# A nanobody against the helical face of ATP synthase subunit delta

A site that mixes hydrocarbon with arginine poses two chemical problems at once: nonpolar side chains have to be buried, and charged ones must not be stripped of water without finding a partner. The target here, subunit delta of a Bacteroidota ATP synthase (possibly just one domain of it), offered such a surface, built mostly of helices. All structures and binding outcomes below were computed, and none was measured.

The target sequence: MNEGLIASRYAGALLQYAIEHHADTDLYHMMKQVADCYLNVPDLGRTFGNWTLDTEKRKALFLDLFPGYNPQSLDVLSNFLDLLIRQRRENAMHSVSLQYADKYRDRHGIIYGVFTTTLPPDDGLLEKIRNLLNPGNPEKVELEWKEDPDLIGGFTLTLGMNEWDASLRTRLREVGKSYGLKEFY

The starting nanobody: QVQLQESGGGLVQAGGSLRLSCAASGTTFGQFLMGWYRQAPGKEREFVAAILSEWFTFYADSVKGRFTISRDNAKNTVYLQMNSLKPEDTAVYYCAVGPDILDDEDSPKYWGQGTQVTVSS

Predicted complex (target, then binder):
């Protein structure tokens, strides 16, 4: 019940620490990759939580993913991994990675959405959608594309909340039509 | 035996500030989180803020941006600077220590006697 709250508190602490060390943007990219690793590597959580493994080996599960980042940003991640291990909260790491990304986006005014179609969308379509979602700052719209082969001739856009502005839905439908997407689900 | 002694509570007008202190004795808490809970009349204790080392600070959403936690490890003391106080901040504030301090469901195993903070409108 409170596991999400605990992870939220750790994610907030990480964000504050990363900001103080000018590493919050690097940590954002790292945490997105960590979250992806949890989805693609089923044993990651079990291995990170295995207290019989050496601490440095457990930290390397994450640190070795990011050899190209500057040492200051890697130190922030390393110190945070030490924190989780010392506090015996290794099982929060997946949720922390997700909540860090959300908190970072909230702080920086980044709108995040998942755009789902059968084929990769045209760059012009993506730019029109970004301008609809954040007029004046379309660069602060992050759209993740996902493939759905069953979505014949249509598209969806998910923006966190379930409710949509009727005006925005109409404009998105019209933009989709101009690119040959006849339905908006 | 671990003892925690709070000080710095009192009566203040809305918008005002107070600084709470908590001195720990009986053992060294360098590895553990130290922080604050509060309990308003008729309500359960709730997490306020915690600190582990000078690097990691933790805040409840209701106080973020208004309260600042800090720590003096040489004095084994934690501080809570409370700014922009509101009547809903009225509560007994308890210093707490331990890894369970971040979980509202679990009571911390070590905490002090509390100090009253009253914010008048």
């Amino acid at each position: 019940m409170n596991e999400g709250l605990i992870a939220s508190r750790y994610a907030g602490a990480l964000l504050q620490y990363a900001i103080e060390h000018h590493a919050d943007t690097d940590l954002y990219h790292m945490m997105k990759q960590v979250a992806d690793c949890y989805l693609n590597v089923p044993d990651l959580g079990r291995t990170f939580g295995n207290w019989t493994l050496d601490t440095e080996k457990r930290k390397a599960l994450f640190l070795d993913l990011f050899p190209g980042y500057n040492p200051q940003s890697l130190d922030v991640l390393s110190n945070f991994l030490d924190l989780l291990i010392r506090q015996r909260r290794e099982n929060a790491m997946h949720s922390v990675s997700l909540q860090y990304a959300d908190k970072y986006r909230d702080r920086h005014g980044i709108i995040y959405g998942v755009f789902t179609t059968t084929l990769p969308p045209d760059d012009g379509l993506l730019e029109k959608i970004r301008n609809l979602l954040n007029p004046g700052n379309p660069e602060k719209v992050e759209l993740e594309w996902k493939e759905d082969p069953d979505l014949i001739g249509g598209f969806t856009l998910t923006l966190g909340m379930n409710e949509w502005d009727a005006s925005l839905r109409t404009r998105l439908r019209e933009v989709g039509k101009s690119y040959g997407l006849k339905e908006f689900y | 035996q671990v003892q925690l002694q709070e000080s710095g509570g009192g009566l203040v007008q809305a918008g005002g500030s107070l600084r709470l202190s908590c001195a720990a004795s009986g053992t060294t808490f360098g590895q553990f989180l130290m922080g604050w809970y509060r309990q308003a009349p008729g309500k359960e204790r709730e997490f306020v803020a915690a600190i582990l080392s000078e690097w990691f600070t933790f805040y409840a959403d209701s106080v973020k941006g208004r309260f600042t936690i800090s720590r003096d490890n040489a004095k084994n003391t934690v501080y809570l600077q409370m700014n922009s106080l509101k009547p809903e901040d009225t509560a007994v504030y308890y210093c707490a220590v331990g890894p369970d301090i971040l979980d509202d469901e679990d009571s911390p195993k070590y905490w002090g006697q509390g100090t009253q903070v009253t914010v008048s409108s």

Residues are numbered sequentially along each chain, with no antibody numbering scheme. Mutations are always in the binder, and the residues they touch are the target's. Each mutant was made from the best design so far, the current lead, and compared with it.

## The CDR2 and CDR3 contacts

The first mutant combined T57I in CDR2 with L102K in CDR3. Thr57 had grazed the target's Ala13 and Gln16, while Leu102 packed against Tyr10 and made a backbone hydrogen bond to Arg9. Following these mutations, predicted binding was greatly reduced, and the mutant could not be placed reliably on the target. A lysine beside Arg9 may have brought repulsion where there had been nonpolar contact, though T57I could share the blame.

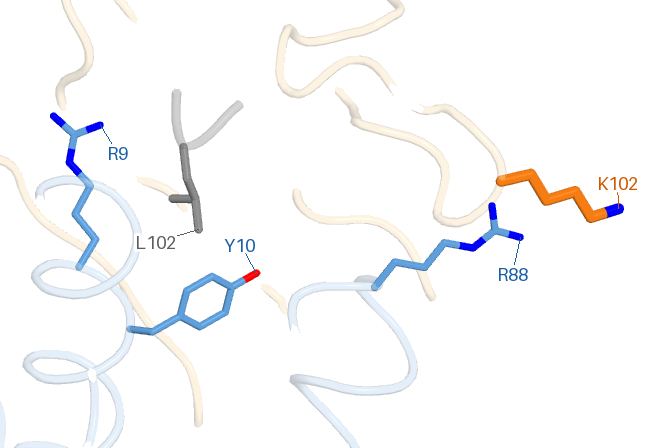
L102K, laid onto the lead's pose near Arg9, Tyr10 and Arg88, with the old side chain gray, the new one orange and target residues blue. Throughout, dashed lines are the polar contacts of just the one model drawn; the description keeps to bonds found in a majority of the models.

D104I replaced a CDR3 aspartate that formed a salt bridge with the target's Arg9. By the model's reckoning, this mutant was a weaker binder than the current lead. Its binding mode was uncertain, but isoleucine cannot pair with arginine, so the starting design probably drew some support from that bridge.

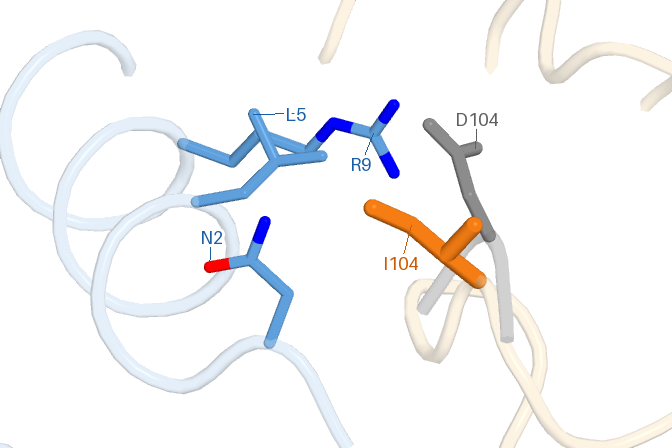
D104I with the target's Asn2, Leu5 and Arg9.

Next came F56N with D103E. Phe56, in CDR2, lay against the target's Ala13, Tyr17, Asn79, Phe80 and Leu83, and Asp103, in CDR3, against Ile6. With both mutations, the binder was predicted to hold the target less tightly, and no dependable pose emerged. Exchanging a broad ring for a small amide seemed a likelier cause than lengthening an acid, although the two were not separated.

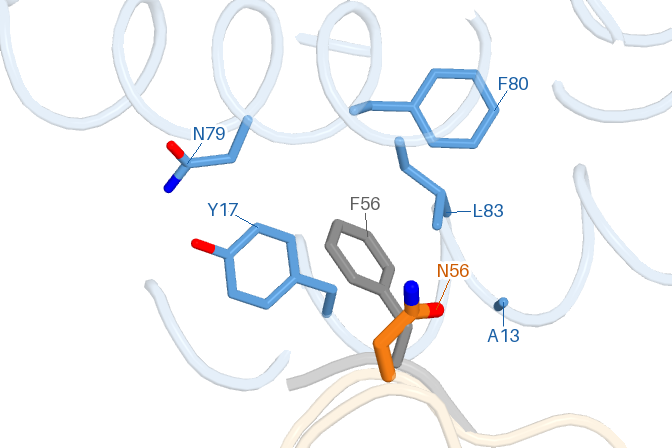
F56N, laid onto the lead's pose among Ala13, Tyr17, Asn79, Phe80 and Leu83.

F56I with D104T altered the same ring together with the aspartate paired to Arg9. Assuming the binder acquired both, the complex was expected to be far less stable. Again there was no trustworthy structure. Isoleucine is nonpolar but lacks the ring's reach and flat face, and threonine has no charge, so both contacts may have suffered.

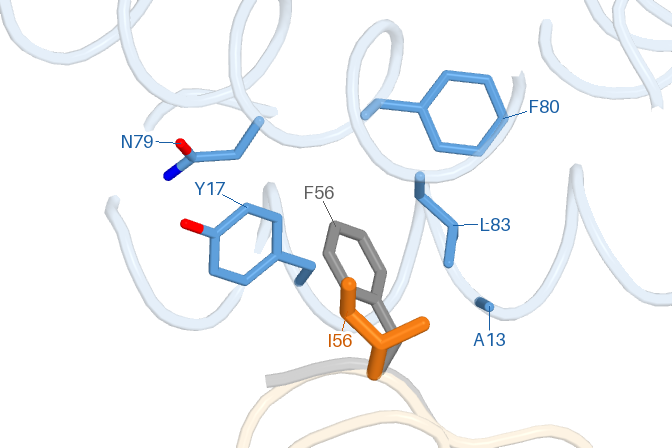
F56I, laid onto the lead's pose among Ala13, Tyr17, Asn79, Phe80 and Leu83.

## CDR1 and the margins of the site

L33M changed a CDR1 leucine that packed against the target's Gln87. With this mutation, predicted affinity increased greatly, and the mutant became the current lead. Met33 itself only brushed Tyr10 and Gln87, but the contacts around it shifted. The binder's Gln31 and Pro99 gained backbone hydrogen bonds to Arg86 and Gln87 respectively, and its Asp103 traded Ile6 for a salt bridge with Arg89. Phe56 lost touch with Ala13, and Asp104 gave up its bridge to Arg9. The flexible, unbranched methionine perhaps let the loops settle differently.

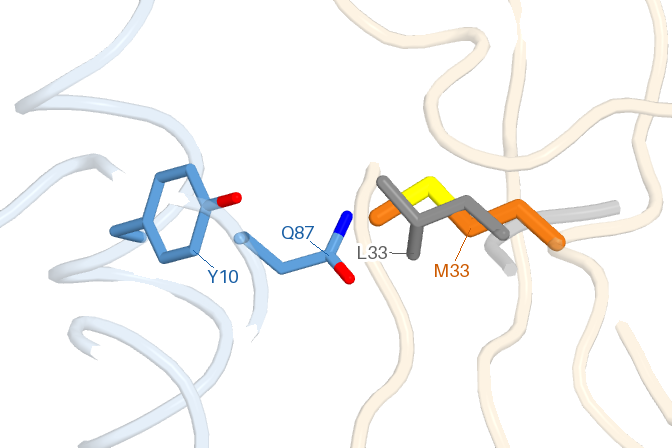
L33M with the target's Tyr10 and Gln87.

L102I exchanged isomers at the CDR3 position that touched Tyr10 and hydrogen-bonded through its backbone to Arg9. Predicted binding was essentially unaltered, and the lead stayed. Ile102 kept both contacts and also packed against Arg9, while the binder's Leu52 slipped off Gln87. Either aliphatic shape apparently served.

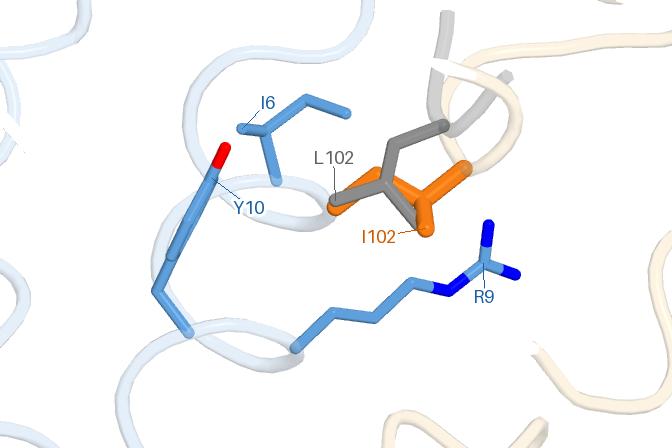
L102I with the target's Ile6, Arg9 and Tyr10.

E54A shortened a CDR2 glutamate that had no consistent partner on the target. The model rated this mutant about as good a binder as the current lead, and it was not taken forward. Alanine made no lasting contact either, so in this pose there seemed little to lose.

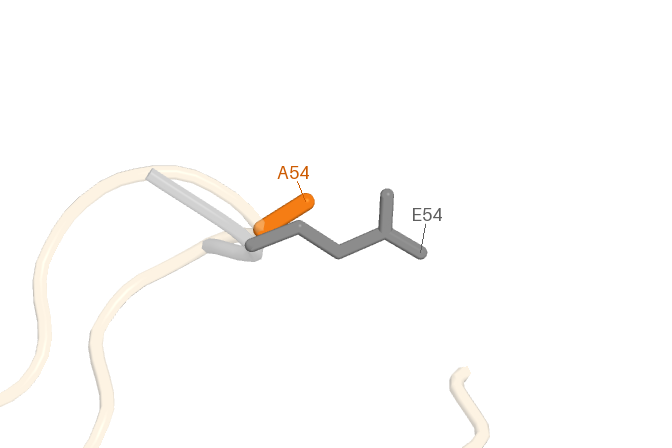
E54A, with no target residue close enough to be drawn.

Q31D was paired with T57K. Gln31, in CDR1, made a backbone hydrogen bond to the target's Arg86, and Thr57 still only grazed Ala13 and Gln16. Following these mutations, the binder was predicted to bind more tightly, and it took over as the current lead. Asp31 kept the hydrogen bond and added a salt bridge to Arg86, whereas Lys57 remained marginal and Leu52 lost contact with Gln87. The new ion pair was the most plausible explanation, though neither mutation was tested alone.

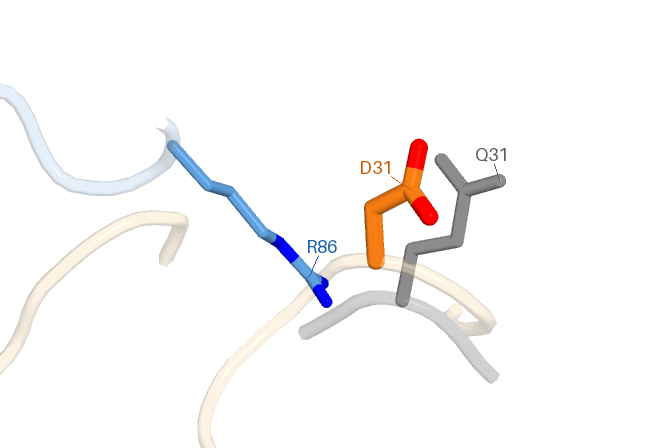
Q31D with the target's Arg86.

## The aromatic stretch of CDR2

F58L replaced a ring that rested on the target's Arg9, Tyr10 and Ala13. With leucine there, the modelled complex was far less stable. Leu58 kept Arg9 and Tyr10 but no longer reached Ala13. The neighbouring Phe56 moved onto Tyr10 and away from Tyr17, Asn79 and Phe80, a loss that fresh contacts from the binder's Leu52 and Trp55 did not offset. Phe58 therefore appeared both to cover its own patch and to keep the other ring in position.

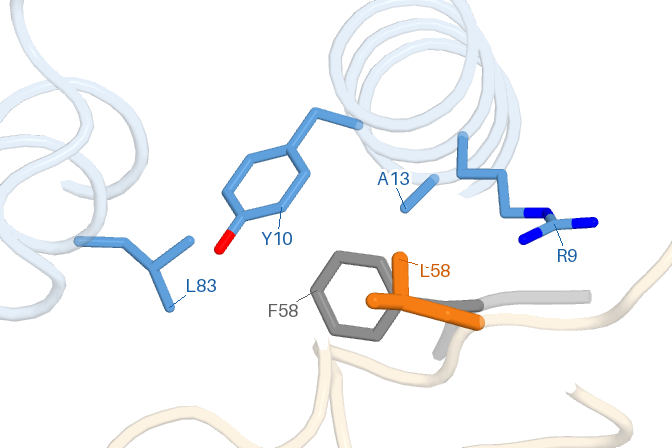
F58L with the target's Arg9, Tyr10, Ala13 and Leu83.

Y59M changed the next residue, which made only glancing contact with Arg9 and Gln16. Predicted affinity stayed about where it was, so the lead was retained. Met59 just brushed Arg9, consistent with a position too peripheral for its ring to matter.

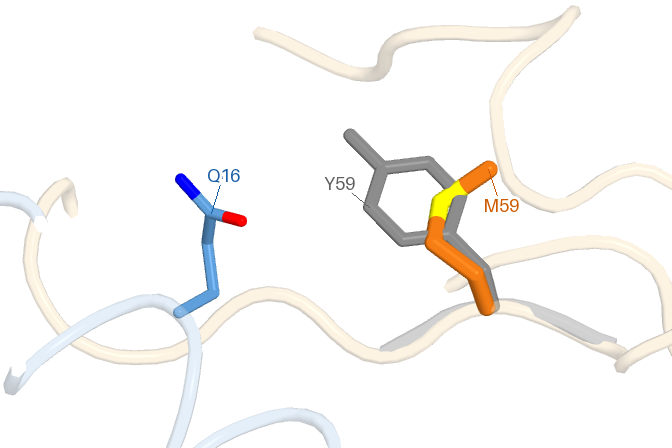
Y59M with the target's Gln16.

F56Y came with D103L. In the current lead, Phe56 packed against Tyr17, Asn79, Phe80 and Leu83, while Asp103 lay only loosely against Ile6, Arg9 and Arg89. Following the pair, computed binding was sharply reduced. Tyr56 hydrogen-bonded to the backbone of Asn79 and Phe80 but kept its packing only with Leu83, and Leu103 lay against Asn2 and Ile6. Accommodating the hydroxyl may have pulled the ring from its seat, although losing an acid near two arginines could also have contributed.

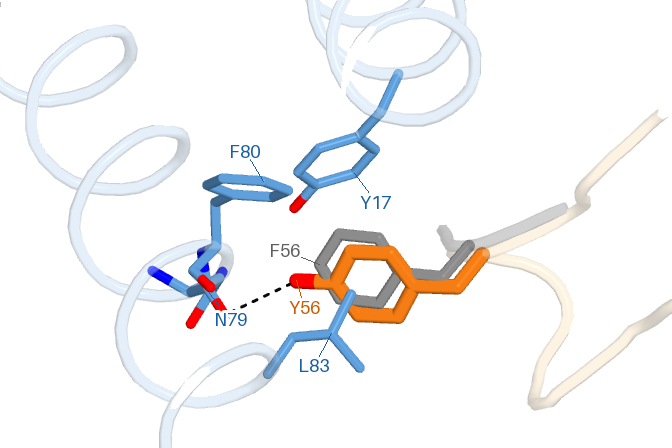
F56Y with the target's Tyr17, Asn79, Phe80 and Leu83.

## Between Tyr17 and Arg86 of the target

M33L restored the original leucine, this time alongside L52Y in CDR2. Met33 had been packing against Gln87, and Leu52 against Arg86. By the model's reckoning, the mutant bound about as well as the current lead, which it did not replace. Leu33 still touched Gln87, and Tyr52 covered Leu83 and Gln87. The binder's Asp31 switched its backbone hydrogen bond from Arg86 to Gln87, Pro99 lost its own, and Phe56 and Asp103 regained Ala13 and Ile6 respectively. Tyrosine may have compensated for the reversion, or methionine may have mattered less in this background.

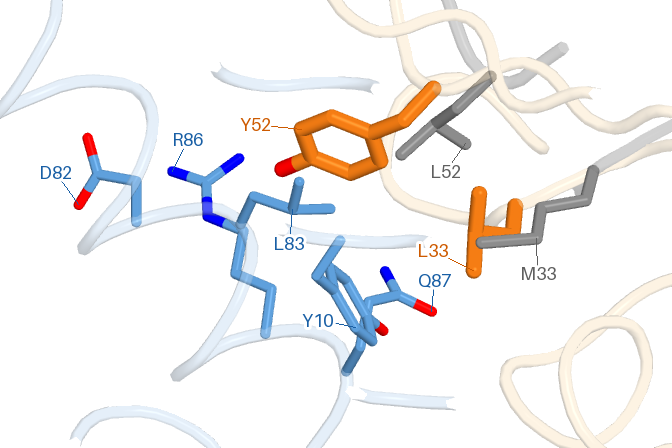
L52Y and M33L with the target's Tyr10, Asp82, Leu83, Arg86 and Gln87.

L52E with W55G changed two nonpolar CDR2 residues, the leucine against Arg86 and a tryptophan against Tyr17 and Asn79. This binder was predicted to hold the target more tightly and became the current lead. Glu52 packed against Leu83 and formed a salt bridge with Arg86, although Asp31 lost its backbone hydrogen bond there. Gly55 scarcely touched Tyr17, but the previously idle Glu54 now packed on Tyr17 and hydrogen-bonded to both it and Asn79. Removing the indole plausibly made room for Glu54 while Glu52 supplied a countercharge, but their shares of the gain were unknown.

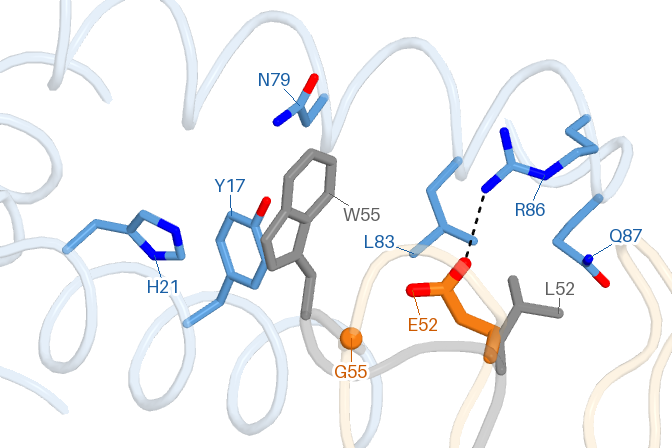
L52E and W55G with the target's Tyr17, His21, Asn79, Leu83, Arg86 and Gln87.

E54V with K57W altered that glutamate, bonded to Tyr17 and Asn79, and a lysine that by now packed against the target's Gln16 and paired with its Glu20. Assuming both mutations, the complex was expected to be much less stable. Val54 kept only packing with Asn79, and Trp57 lay on Gln16 and Glu20 without an ion pair. Position 54, indifferent to alanine earlier, had probably become important once it had hydrogen-bonding partners, though the bulky tryptophan may also have hurt.

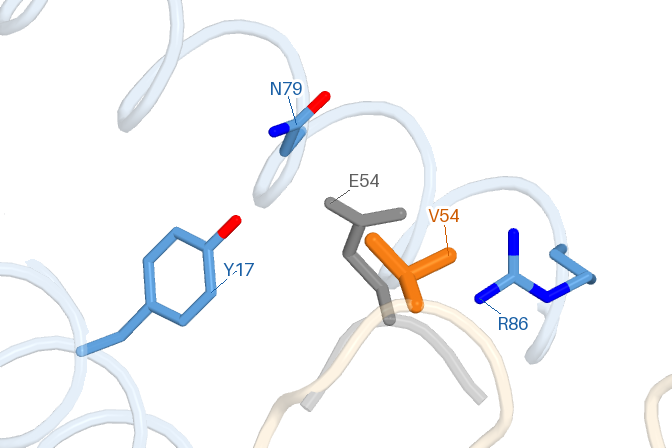
E54V with the target's Tyr17, Asn79 and Arg86.

## The charged rim and the central patch

D103N neutralised a CDR3 aspartate that now touched the target's Met1 and formed a salt bridge with Arg89. Predicted affinity hardly moved, and the lead stayed. Asn103 kept Met1 and lost the bridge, which suggested that this ion pair had contributed little.

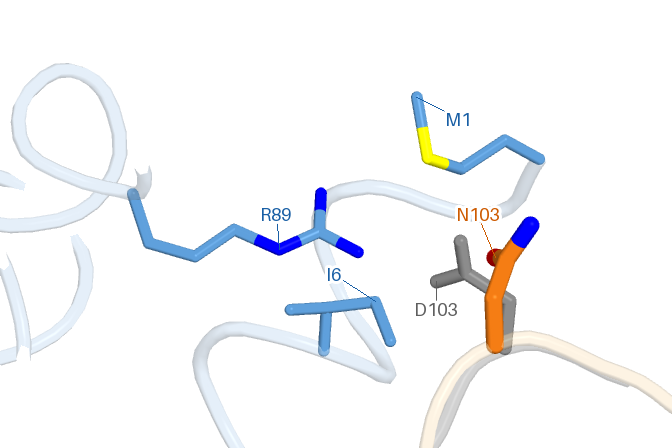
D103N with the target's Met1, Ile6 and Arg89.

K57M with D100Y replaced two charged residues: Lys57, on Gln16 and paired with Glu20, and Asp100 of CDR3, paired with Arg89. Following these mutations, modelled binding was about the same, and the lead was kept. Met57 still packed against Gln16, while Tyr100 packed against Gln87 and Arg88 and hydrogen-bonded to the latter. Either the two bridges were worth little or the new contacts made up for them. This also pointed toward Val54 or the tryptophan's bulk, more than lysine's lost charge, as the trouble with E54V and K57W.

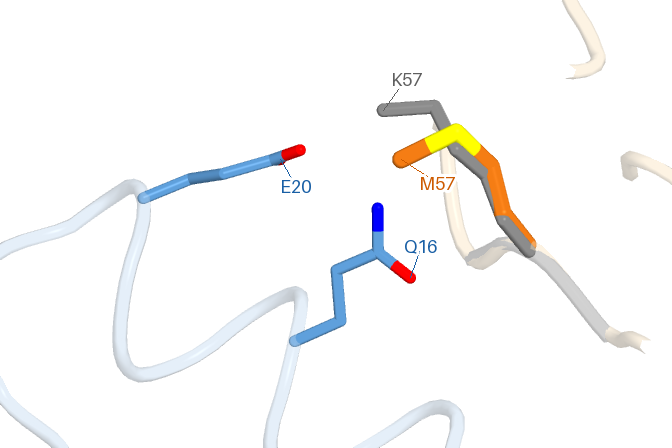
K57M with the target's Gln16 and Glu20.

D31Y was combined with F56G. Asp31 lay against Arg86, and Phe56 against Ala13, Leu14, Tyr17, Asn79, Phe80 and Leu83. The model judged this mutant a far weaker binder than the current lead and found no reliable pose for it. Glycine would have left the nonpolar patch uncovered, the likeliest cause, though a tyrosine beside Arg86 may have added to the loss.

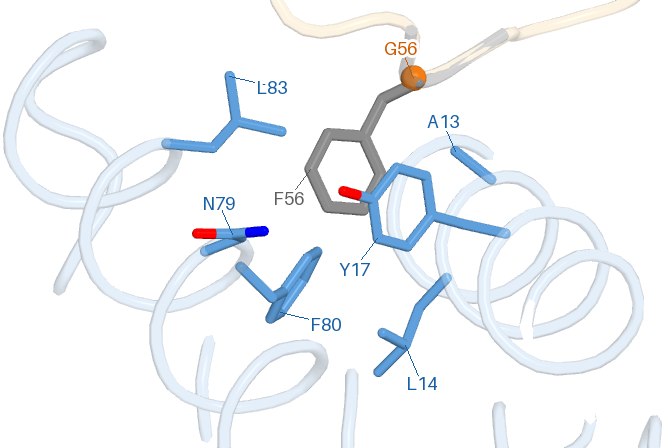
F56G, laid onto the lead's pose among Ala13, Leu14, Tyr17, Asn79, Phe80 and Leu83.

## The whole interface

The best design overall was the one reached with L52E and W55G, which also carried L33M, Q31D and T57K. It was predicted to bind far better than the starting nanobody, with a confidently modelled interface.

Its sequence: QVQLQESGGGLVQAGGSLRLSCAASGTTFGDFMMGWYRQAPGKEREFVAAIESEGFKFYADSVKGRFTISRDNAKNTVYLQMNSLKPEDTAVYYCAVGPDILDDEDSPKYWGQGTQVTVSS

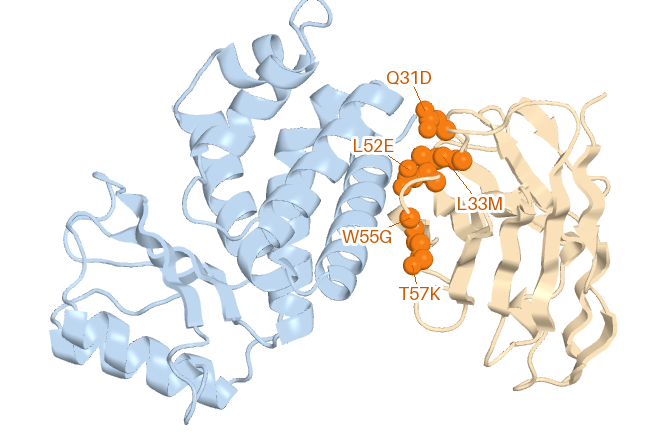
The final complex, with the target pale blue, the binder pale orange and the side chains that differ from the start as orange spheres.

The predictions favored a binder built around two phenylalanines, Phe58 over the target's Arg9, Tyr10 and Ala13, and Phe56 in the patch lined by Tyr17, Phe80 and Leu83. Leucine at 58 was costly by itself, and every replacement at 56 fared worse, though always alongside a second mutation. The binder's position 102 suited leucine or isoleucine against Tyr10. Methionine at 33 gave the one large predicted gain, although leucine with Tyr52 later matched it.

Around that core, the predictions favored acids at binder positions 31 and 52 near the target's Arg86, and Glu54 reaching Tyr17 and Asn79 with glycine beside it at 55. Position 59 and the salt bridges from 57, 100 and 103 were more forgiving. They argued against shrinking either ring or making it more polar and, less firmly, against a positive charge at 102 or the loss of Glu54's hydrogen bonds.